The site posed a mixed chemical problem: a binder had to cover exposed aromatic and aliphatic side chains while accommodating the backbone polar groups and charged residues among them. The target was a bacterial Ubiquitin Mut7-C domain-containing protein, possibly a single domain of it, and the binder was a nanobody.

Target sequence: MQIFLKSGGNLRAMLKPDVDYYTRKIEFDGQQTISEILKAISIDSRYVAFIYVDGKVKDFSYVPSDGQTITLQPPVSGG

Starting nanobody: DVQLVESGGGLVQPGGSLRLSCAASESLYSINSVAWYRQGPGEQRELVAVIALDGRAAYADSVKGRFTISRDNAKNMVYLLMSNLRPEDTAVYYCNRMTGYPWGQGTQVTVSS

Here is the predicted structure of the unmutated complex.
């Protein structure tokens, strides 16, 4: 299974994009939640304010389908 | 472990309004996003609204324009203001840290004529 994690802002550097400027491809076996995927690539969920799939908001327990793009948004820095 | 306790549910007629409260056992400054969920009779629990530490919010399509999520970090409170309520909004409402557990007891909202 593969999915695409997309992010800008402060989270982009931690994502280490490899497909394009904003996007990293993640390959894994079986089904995993967003929480498990982020943990495997060492991204702390505290840096993720919103999760979107196909324009719809999701939480960390969402299990992506093969080929999906998951957009992650960090908190807007005011602090 | 953070605990979130829901309150403010009740019986309301269609078109009415209700404000739910979510009290956190820890400082909301140490928690990023908080979300409201609901579970109707015979349905799976669904994400309704999310509010980030910075106050930005996102909503499920089914409630956009009718529900407003807000947070008062100093009081460790998150709120869900529900307006123009419909019978299909009948559910037990839960607040959570977007992790999907642990779930509190929830607060029942019943919209009935």
């Amino acid at each position: 299974m593969q999915i695409f994690l997309k992010s800008g802002g402060n989270l982009r550097a931690m994502l280490k994009p490899d497909v394009d400027y904003y996007t990293r491809k993640i390959e894994f076996d079986g089904q995993q939640t967003i929480s498990e995927i982020l943990k495997a690539i060492s991204i702390d969920s505290r840096y993720v304010a919103f999760i979107y799939v196909d324009g719809k908001v999701k939480d960390f327990s969402y299990v992506p389908s093969d080929g999906q793009t998951i957009t992650l948004q960090p908190p807007v820095s005011g602090g | 472990d953070v605990q979130l306790v829901e309150s403010g549910g009740g019986l309301v007629q269609p078109g009415g309004s209700l404000r739910l409260s979510c009290a956190a056992s820890e400082s909301l400054y140490s928690i990023n996003s908080v979300a409201w969920y609901r579970q109707g009779p015979g349905e799976q629990r669904e994400l309704v609204a999310v509010i980030a530490l910075d106050g930005r919010a996102a909503y499920a399509d089914s409630v956009k324009g009718r529900f407003t999520i807000s947070r008062d970090n100093a009081k460790n409170m998150v709120y869900l203001l529900m307006s123009n309520l419909r019978p299909e909004d009948t559910a037990v409402y839960y607040c959570n840290r977007m992790t999907g557990y642990p779930w509190g007891q929830g607060t029942q909202v019943t919209v009935s004529s």

Nothing was measured at the bench, and all structures and binding effects were computed predictions. Numbering ran sequentially along each chain, without an antibody scheme. Each variant was made from, and compared with, the best design so far, called the reference.

## Variant 1: S33I

Binder Ser33, in CDR1, hydrogen-bonded to the backbone of target Ala49. Its replacement with isoleucine was disfavored by the calculation. Ile33 rested against Ala49 without that bond, and binder Met98 lost its backbone hydrogen bond with target Phe60. A new bond from binder Asp54 to target Ser77 apparently did not compensate.

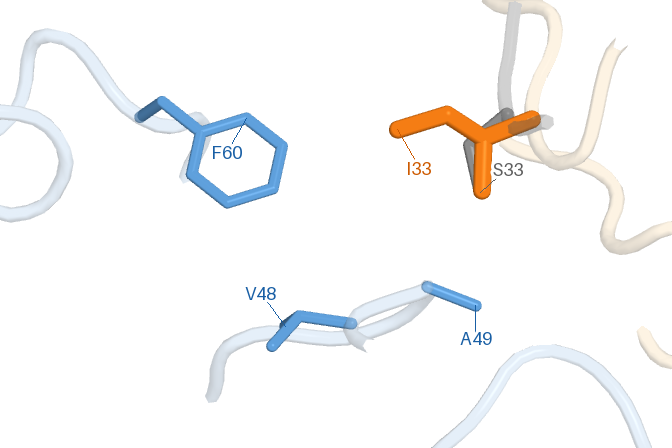
S33I near target Ala49 and Phe60, with the old side chain gray, the new one orange and target residues blue. Only one of the repeated predictions is pictured each time, with dashes for its possible hydrogen bonds; the text goes by what most predictions agree on, which may be fewer bonds.

## Variant 2: R56Y

In CDR2, binder Arg56 touched target Phe50 and Val76 and hydrogen-bonded to Gln73 and the Pro74 backbone. Tyrosine was predicted to be harmless but no improvement, so arginine stayed. Tyr56 lay against Phe50 and Gln73, its broad ring perhaps making up for the lost hydrogen bonds.

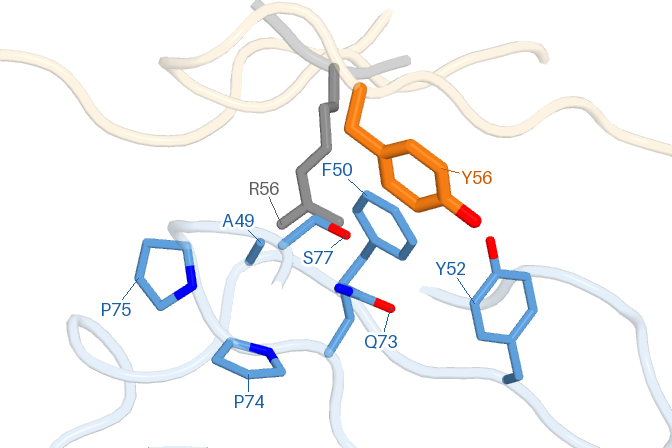
R56Y near target Phe50, Gln73 and Pro74.

## Variant 3: S33F/R56I

This pair replaced the serine bonded to target Ala49 and the arginine spanning target Phe50 and Pro74. It underperformed badly in silico, and no reliable binding arrangement emerged. Crowding by the phenyl ring was plausible, but the two replacements could not be separated.

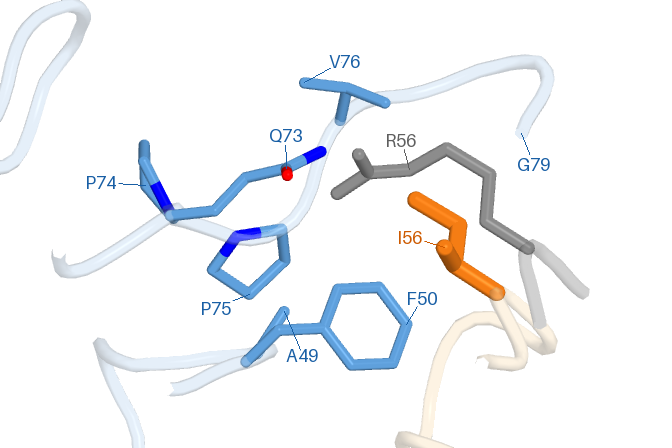
R56I with target Phe50, Gln73 and Val76.

## Variant 4: M98Y/T99G

In CDR3, binder Met98 contacted target Asp59 and Phe60, sharing a backbone hydrogen bond with the latter, while binder Thr99 grazed target Ser61. The calculation favored the pair, which became the reference.

Tyr98 packed against target Ala49, Phe50, Ile51 and Phe60 and hydrogen-bonded to the backbone of Ile51 and Lys58. Gly99 only brushed the target. A ring tipped with a hydroxyl probably suited this mixture of nonpolar surface and exposed backbone, and glycine may have let the loop settle, though neither replacement was made alone.

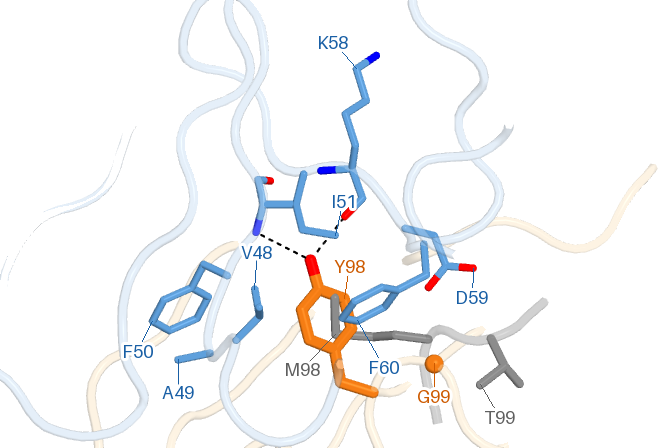
M98Y/T99G with target Phe50, Ile51, Lys58 and Phe60.

## Variant 5: N32V

Binder Asn32, in CDR1, hydrogen-bonded to the backbone of target Arg46 and touched Pro75. Valine was predicted to be helpful and was carried forward. It gave up the bond but contacted both Ala49 and Pro75 of the target, suggesting that this patch rewarded nonpolar coverage more than a polar link.

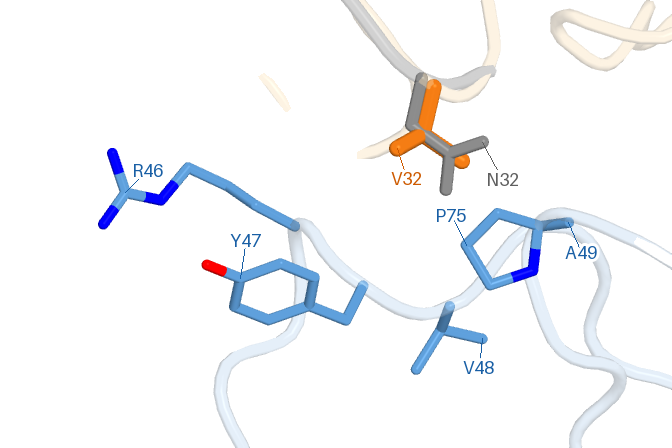
N32V among target Arg46, Ala49 and Pro75.

## Variant 6: V32I

The newly placed Val32, against target Ala49 and Pro75, was enlarged to isoleucine. The variant performed about equally in silico, and valine was retained. Ile32 reached the same partners, so its extra carbon seemed to fit without covering anything useful.

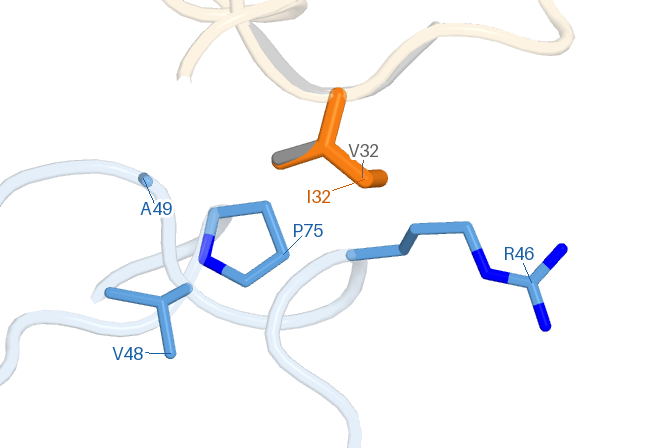
V32I beside target Ala49 and Pro75.

## Variant 7: R56L

In the reference, binder Arg56 lay on target Phe50 and hydrogen-bonded to Gln73 and the backbone of Pro74 and Pro75. Leucine was expected to hurt binding. It touched Phe50 and Gln73 without hydrogen bonds, and binder Ala52 lost contact with Phe50. Unlike the tyrosine tolerated earlier, leucine may have offered too little surface to offset those bonds.

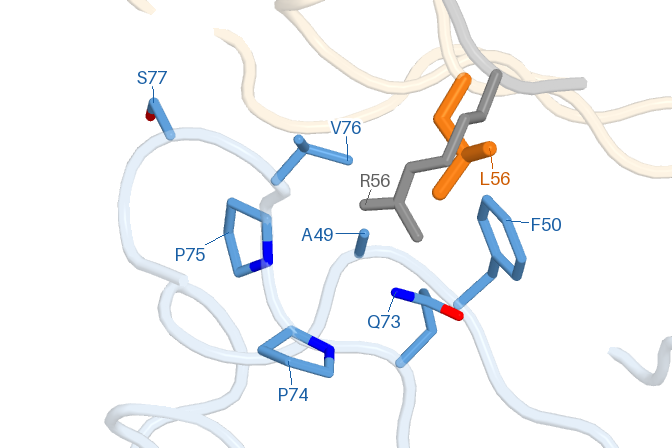
R56L near target Phe50, Gln73, Pro74 and Pro75.

## Variant 8: G100Q

Binder Gly100, in CDR3, had no persistent contact with the target. The glutamine variant outperformed the reference in silico and took its place. Gln100 lay against target Phe60, probably helping to cover the ring. Farther away, binder Asp54 gained packing and a hydrogen bond with target Val76 while a few other contacts lapsed, so the benefit may not have been wholly local.

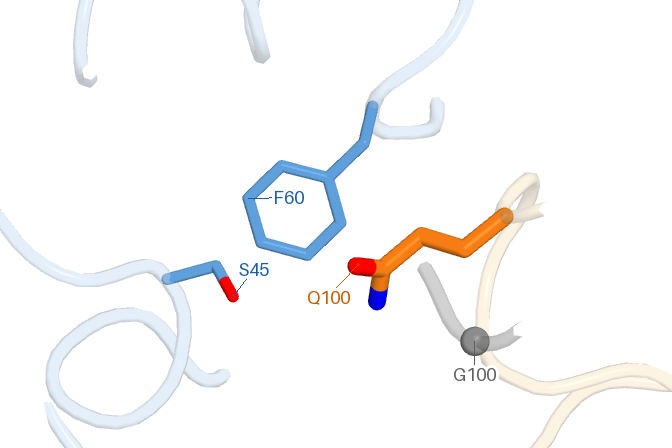
G100Q with target Ser45 and Phe60.

## Variant 9: R56T/G99R

Binder Arg56 now contacted target Phe50, Val76 and the Pro74 backbone, and binder Gly99 skimmed target Asp59 and Ser61. Replacing both was strongly disfavored by the calculation. Thr56 hardly reached the target, while Arg99 lay against target Arg46. Lost reach at one position and added bulk and charge at the other could both have contributed.

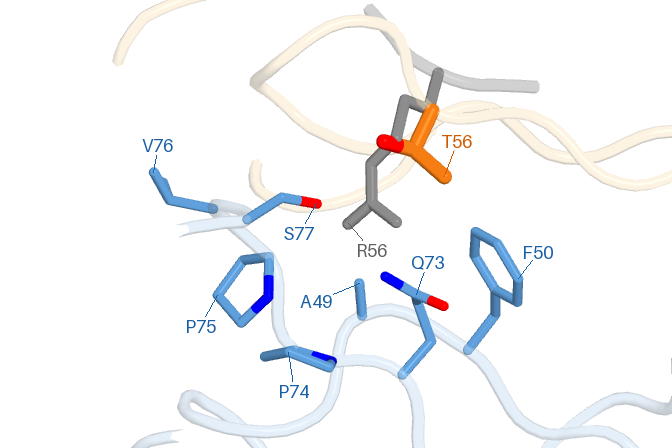
R56T near target Phe50, Gln73 and Ser77.

## Variant 10: S33Q/G99D

Binder Ser33 still bonded to the target Ala49 backbone, and Gly99 sat lightly beside target Asp59. This pair was predicted to be very harmful. Gln33 bonded to the backbone of target Val48 instead. Asp99 gained a hydrogen bond to target Ser61 but brought its negative charge close to Asp59. Repulsion and crowding were both possible causes.

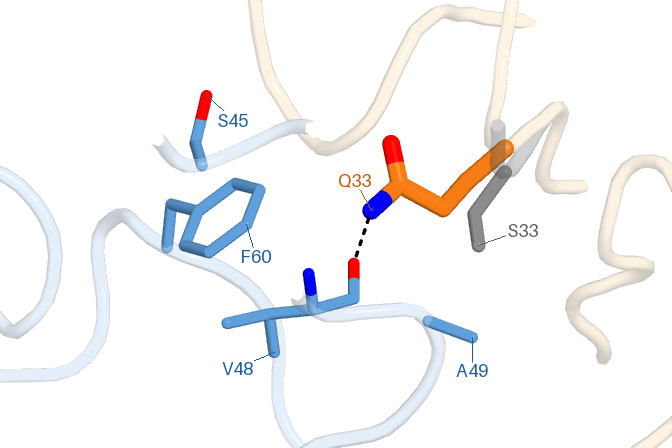
S33Q beside target Val48 and Ala49.

## Variant 11: V50D

Binder Val50, in CDR2, rested on target Phe50. With aspartate there, the design underperformed by a wide margin in silico and could not be placed on the target with confidence. Burying a carboxylate against a phenyl ring would probably strip away its water without supplying a polar partner.

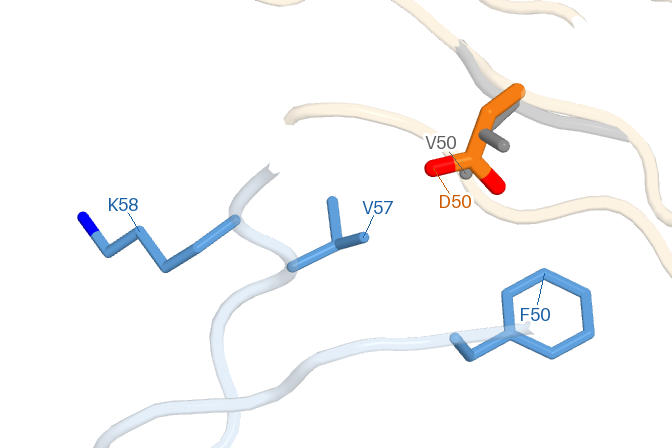
V50D laid onto the earlier design's pose, with target Phe50, Val57 and Lys58.

## Variant 12: S33E

Glutamate replaced the binder serine that bonded to the backbone of target Ala49. The calculation strongly disfavored it. The modelled complex was too uncertain to yield contacts, but a long, charged side chain seemed poorly suited to a spot so near the target backbone.

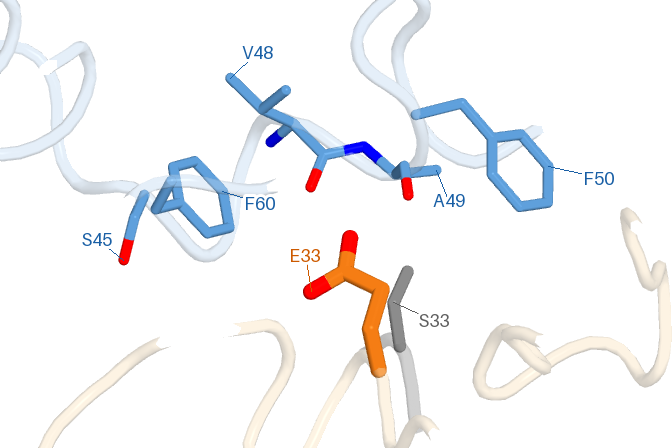
S33E with target Val48, Ala49 and Phe60.

## Variant 13: G99L

Binder Gly99 made only glancing contact with target Asp59 and Ser61. Leucine was expected to hurt severely, and no dependable complex was obtained. The loop may have needed glycine's small size or backbone freedom, however little the residue touched.

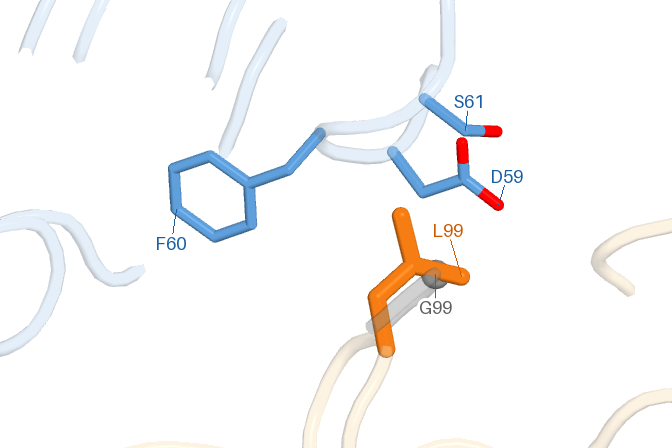
G99L near target Asp59, Phe60 and Ser61.

## Variant 14: V50L

The binder valine on target Phe50 was exchanged for leucine, also nonpolar but a carbon larger. The replacement was predicted to be very harmful. Leu50 still met Phe50, but binder Tyr98 lost its backbone bond with target Phe60, Gln100 left that ring, and binder Asp54 lost its bond to target Val76. Extra bulk here may have shifted the whole interface.

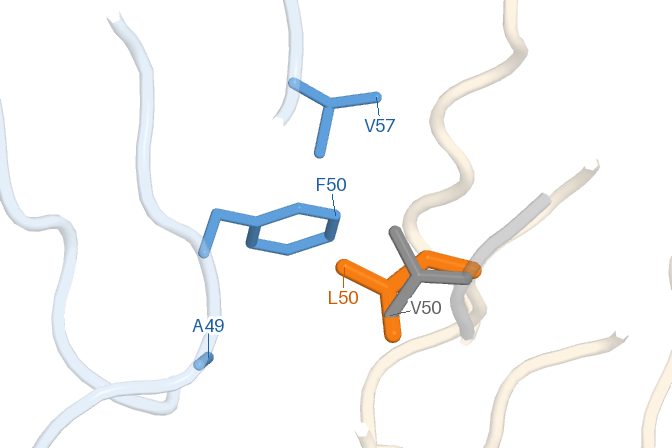
V50L beside target Ala49, Phe50 and Val57.

## Variant 15: A57S

Binder Ala57, in CDR2, lay at the fringe of target Phe50. Serine was predicted to be neutral and was not adopted. Its contact was equally faint, suggesting that the hydroxyl had little to engage.

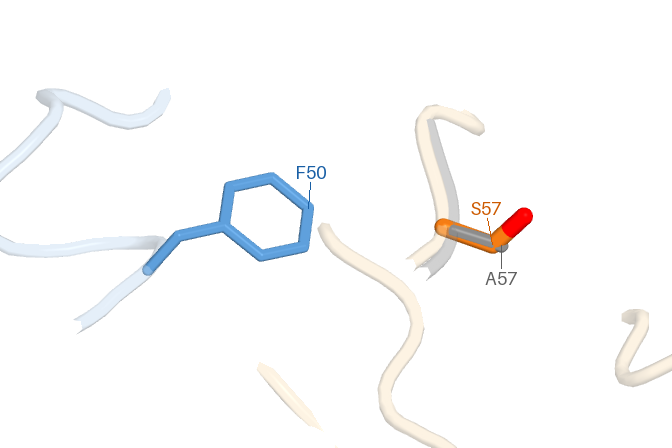
A57S near target Phe50.

## Variant 16: Y98N/G99T

Binder Tyr98 contacted target Phe50, Ile51 and Lys58 through Phe60, while Gly99 grazed target Asp59 and Ser61. The double replacement greatly underperformed in silico. Asn98 kept only packing with Phe60, Thr99 hydrogen-bonded to Ser61, and binder Ser33 and Gln100 lost their contacts. Removing the ring was probably costly, although losing glycine could also have mattered.

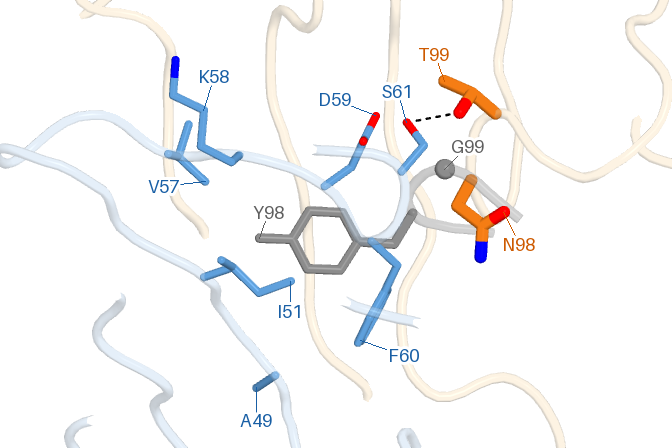
Y98N/G99T with target Ile51, Lys58, Phe60 and Ser61.

## Variant 17: V32R/D54N

Binder Val32 touched target Arg46, Ala49 and Pro75, and Asp54 in CDR2 bonded to the target Val76 backbone. The calculation heavily disfavored the pair. Arg32 retained only Arg46, putting positive charges together, and Asn54 bonded to the Pro75 backbone instead. Repulsion and lost nonpolar contact offered a likely explanation, but a cost from D54N could not be excluded.

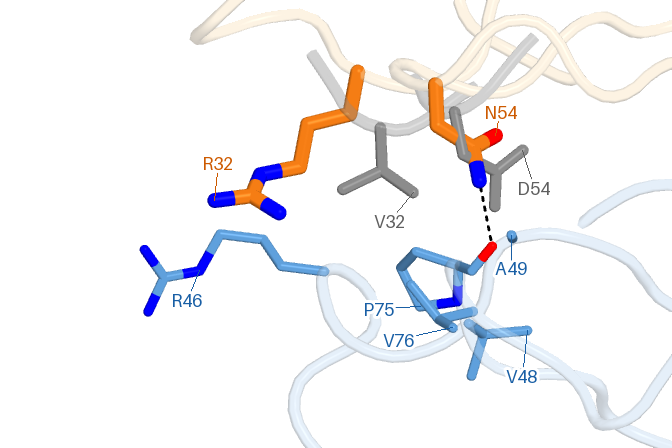
V32R/D54N with target Arg46, Ala49, Pro75 and Val76.

## Variant 18: G99S

Binder Gly99, lightly touching target Asp59 and Ser61, was replaced with serine. This was expected to hurt greatly. Ser99 only brushed target Phe60, and neighboring Tyr98 lost its backbone hydrogen bond with that residue. So large an effect from so small a side chain suggested that the loop relied on a conformation most accessible to glycine.

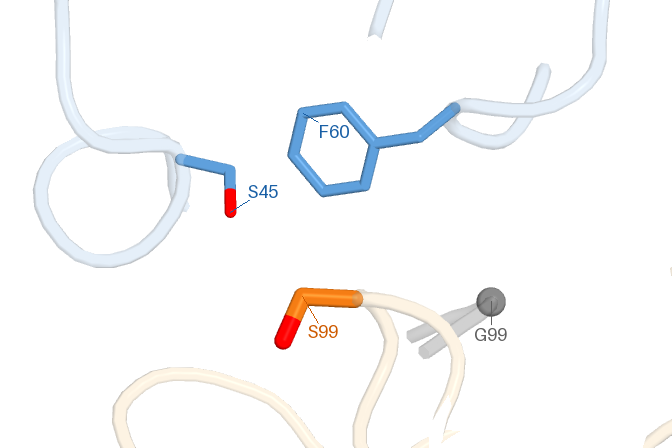
G99S near target Ser45 and Phe60, with the old binder laid onto the new pose.

## The resulting design

The best design was variant 8, carrying N32V/M98Y/T99G/G100Q. It far outperformed the starting nanobody in silico, and its interface was predicted with confidence.

Final sequence: DVQLVESGGGLVQPGGSLRLSCAASESLYSIVSVAWYRQGPGEQRELVAVIALDGRAAYADSVKGRFTISRDNAKNMVYLLMSNLRPEDTAVYYCNRYGQYPWGQGTQVTVSS

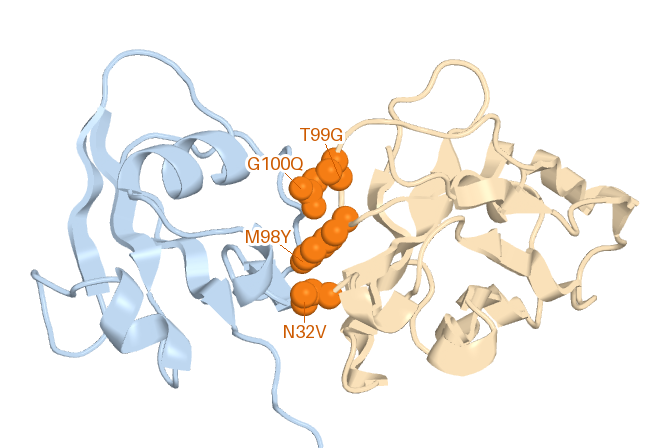
The whole final complex, with the target pale blue, the binder pale orange and side chains that differ from the start as orange spheres.

The predictions favored a binder that covered target Phe50 and Phe60 while hydrogen-bonding to nearby backbone. In CDR3, that meant tyrosine at 98 for both packing and polar bonds, glycine at 99, and glutamine at 100 to reach Phe60. CDR1 did best with valine or isoleucine at 32 and a small hydrogen-bonding serine at 33. CDR2 called for compact valine at 50 and a long or broad side chain, arginine or tyrosine, at 56.

Other contacts were never varied, so their importance remained untested. Binder Ala52 and Ala58 helped cover target Phe50. From the framework, Tyr37 bonded to target Asp59, Leu47 lay on target Val57 and Lys58, and Asp61 formed a salt bridge with target Lys56.

The predictions argued against enlarging binder residue 33, adding bulk or charge at 50, using shorter aliphatic side chains at 56, or replacing Gly99 beside Tyr98. Like charges near target Arg46 or Asp59 also appeared best avoided, although that evidence came only from paired replacements.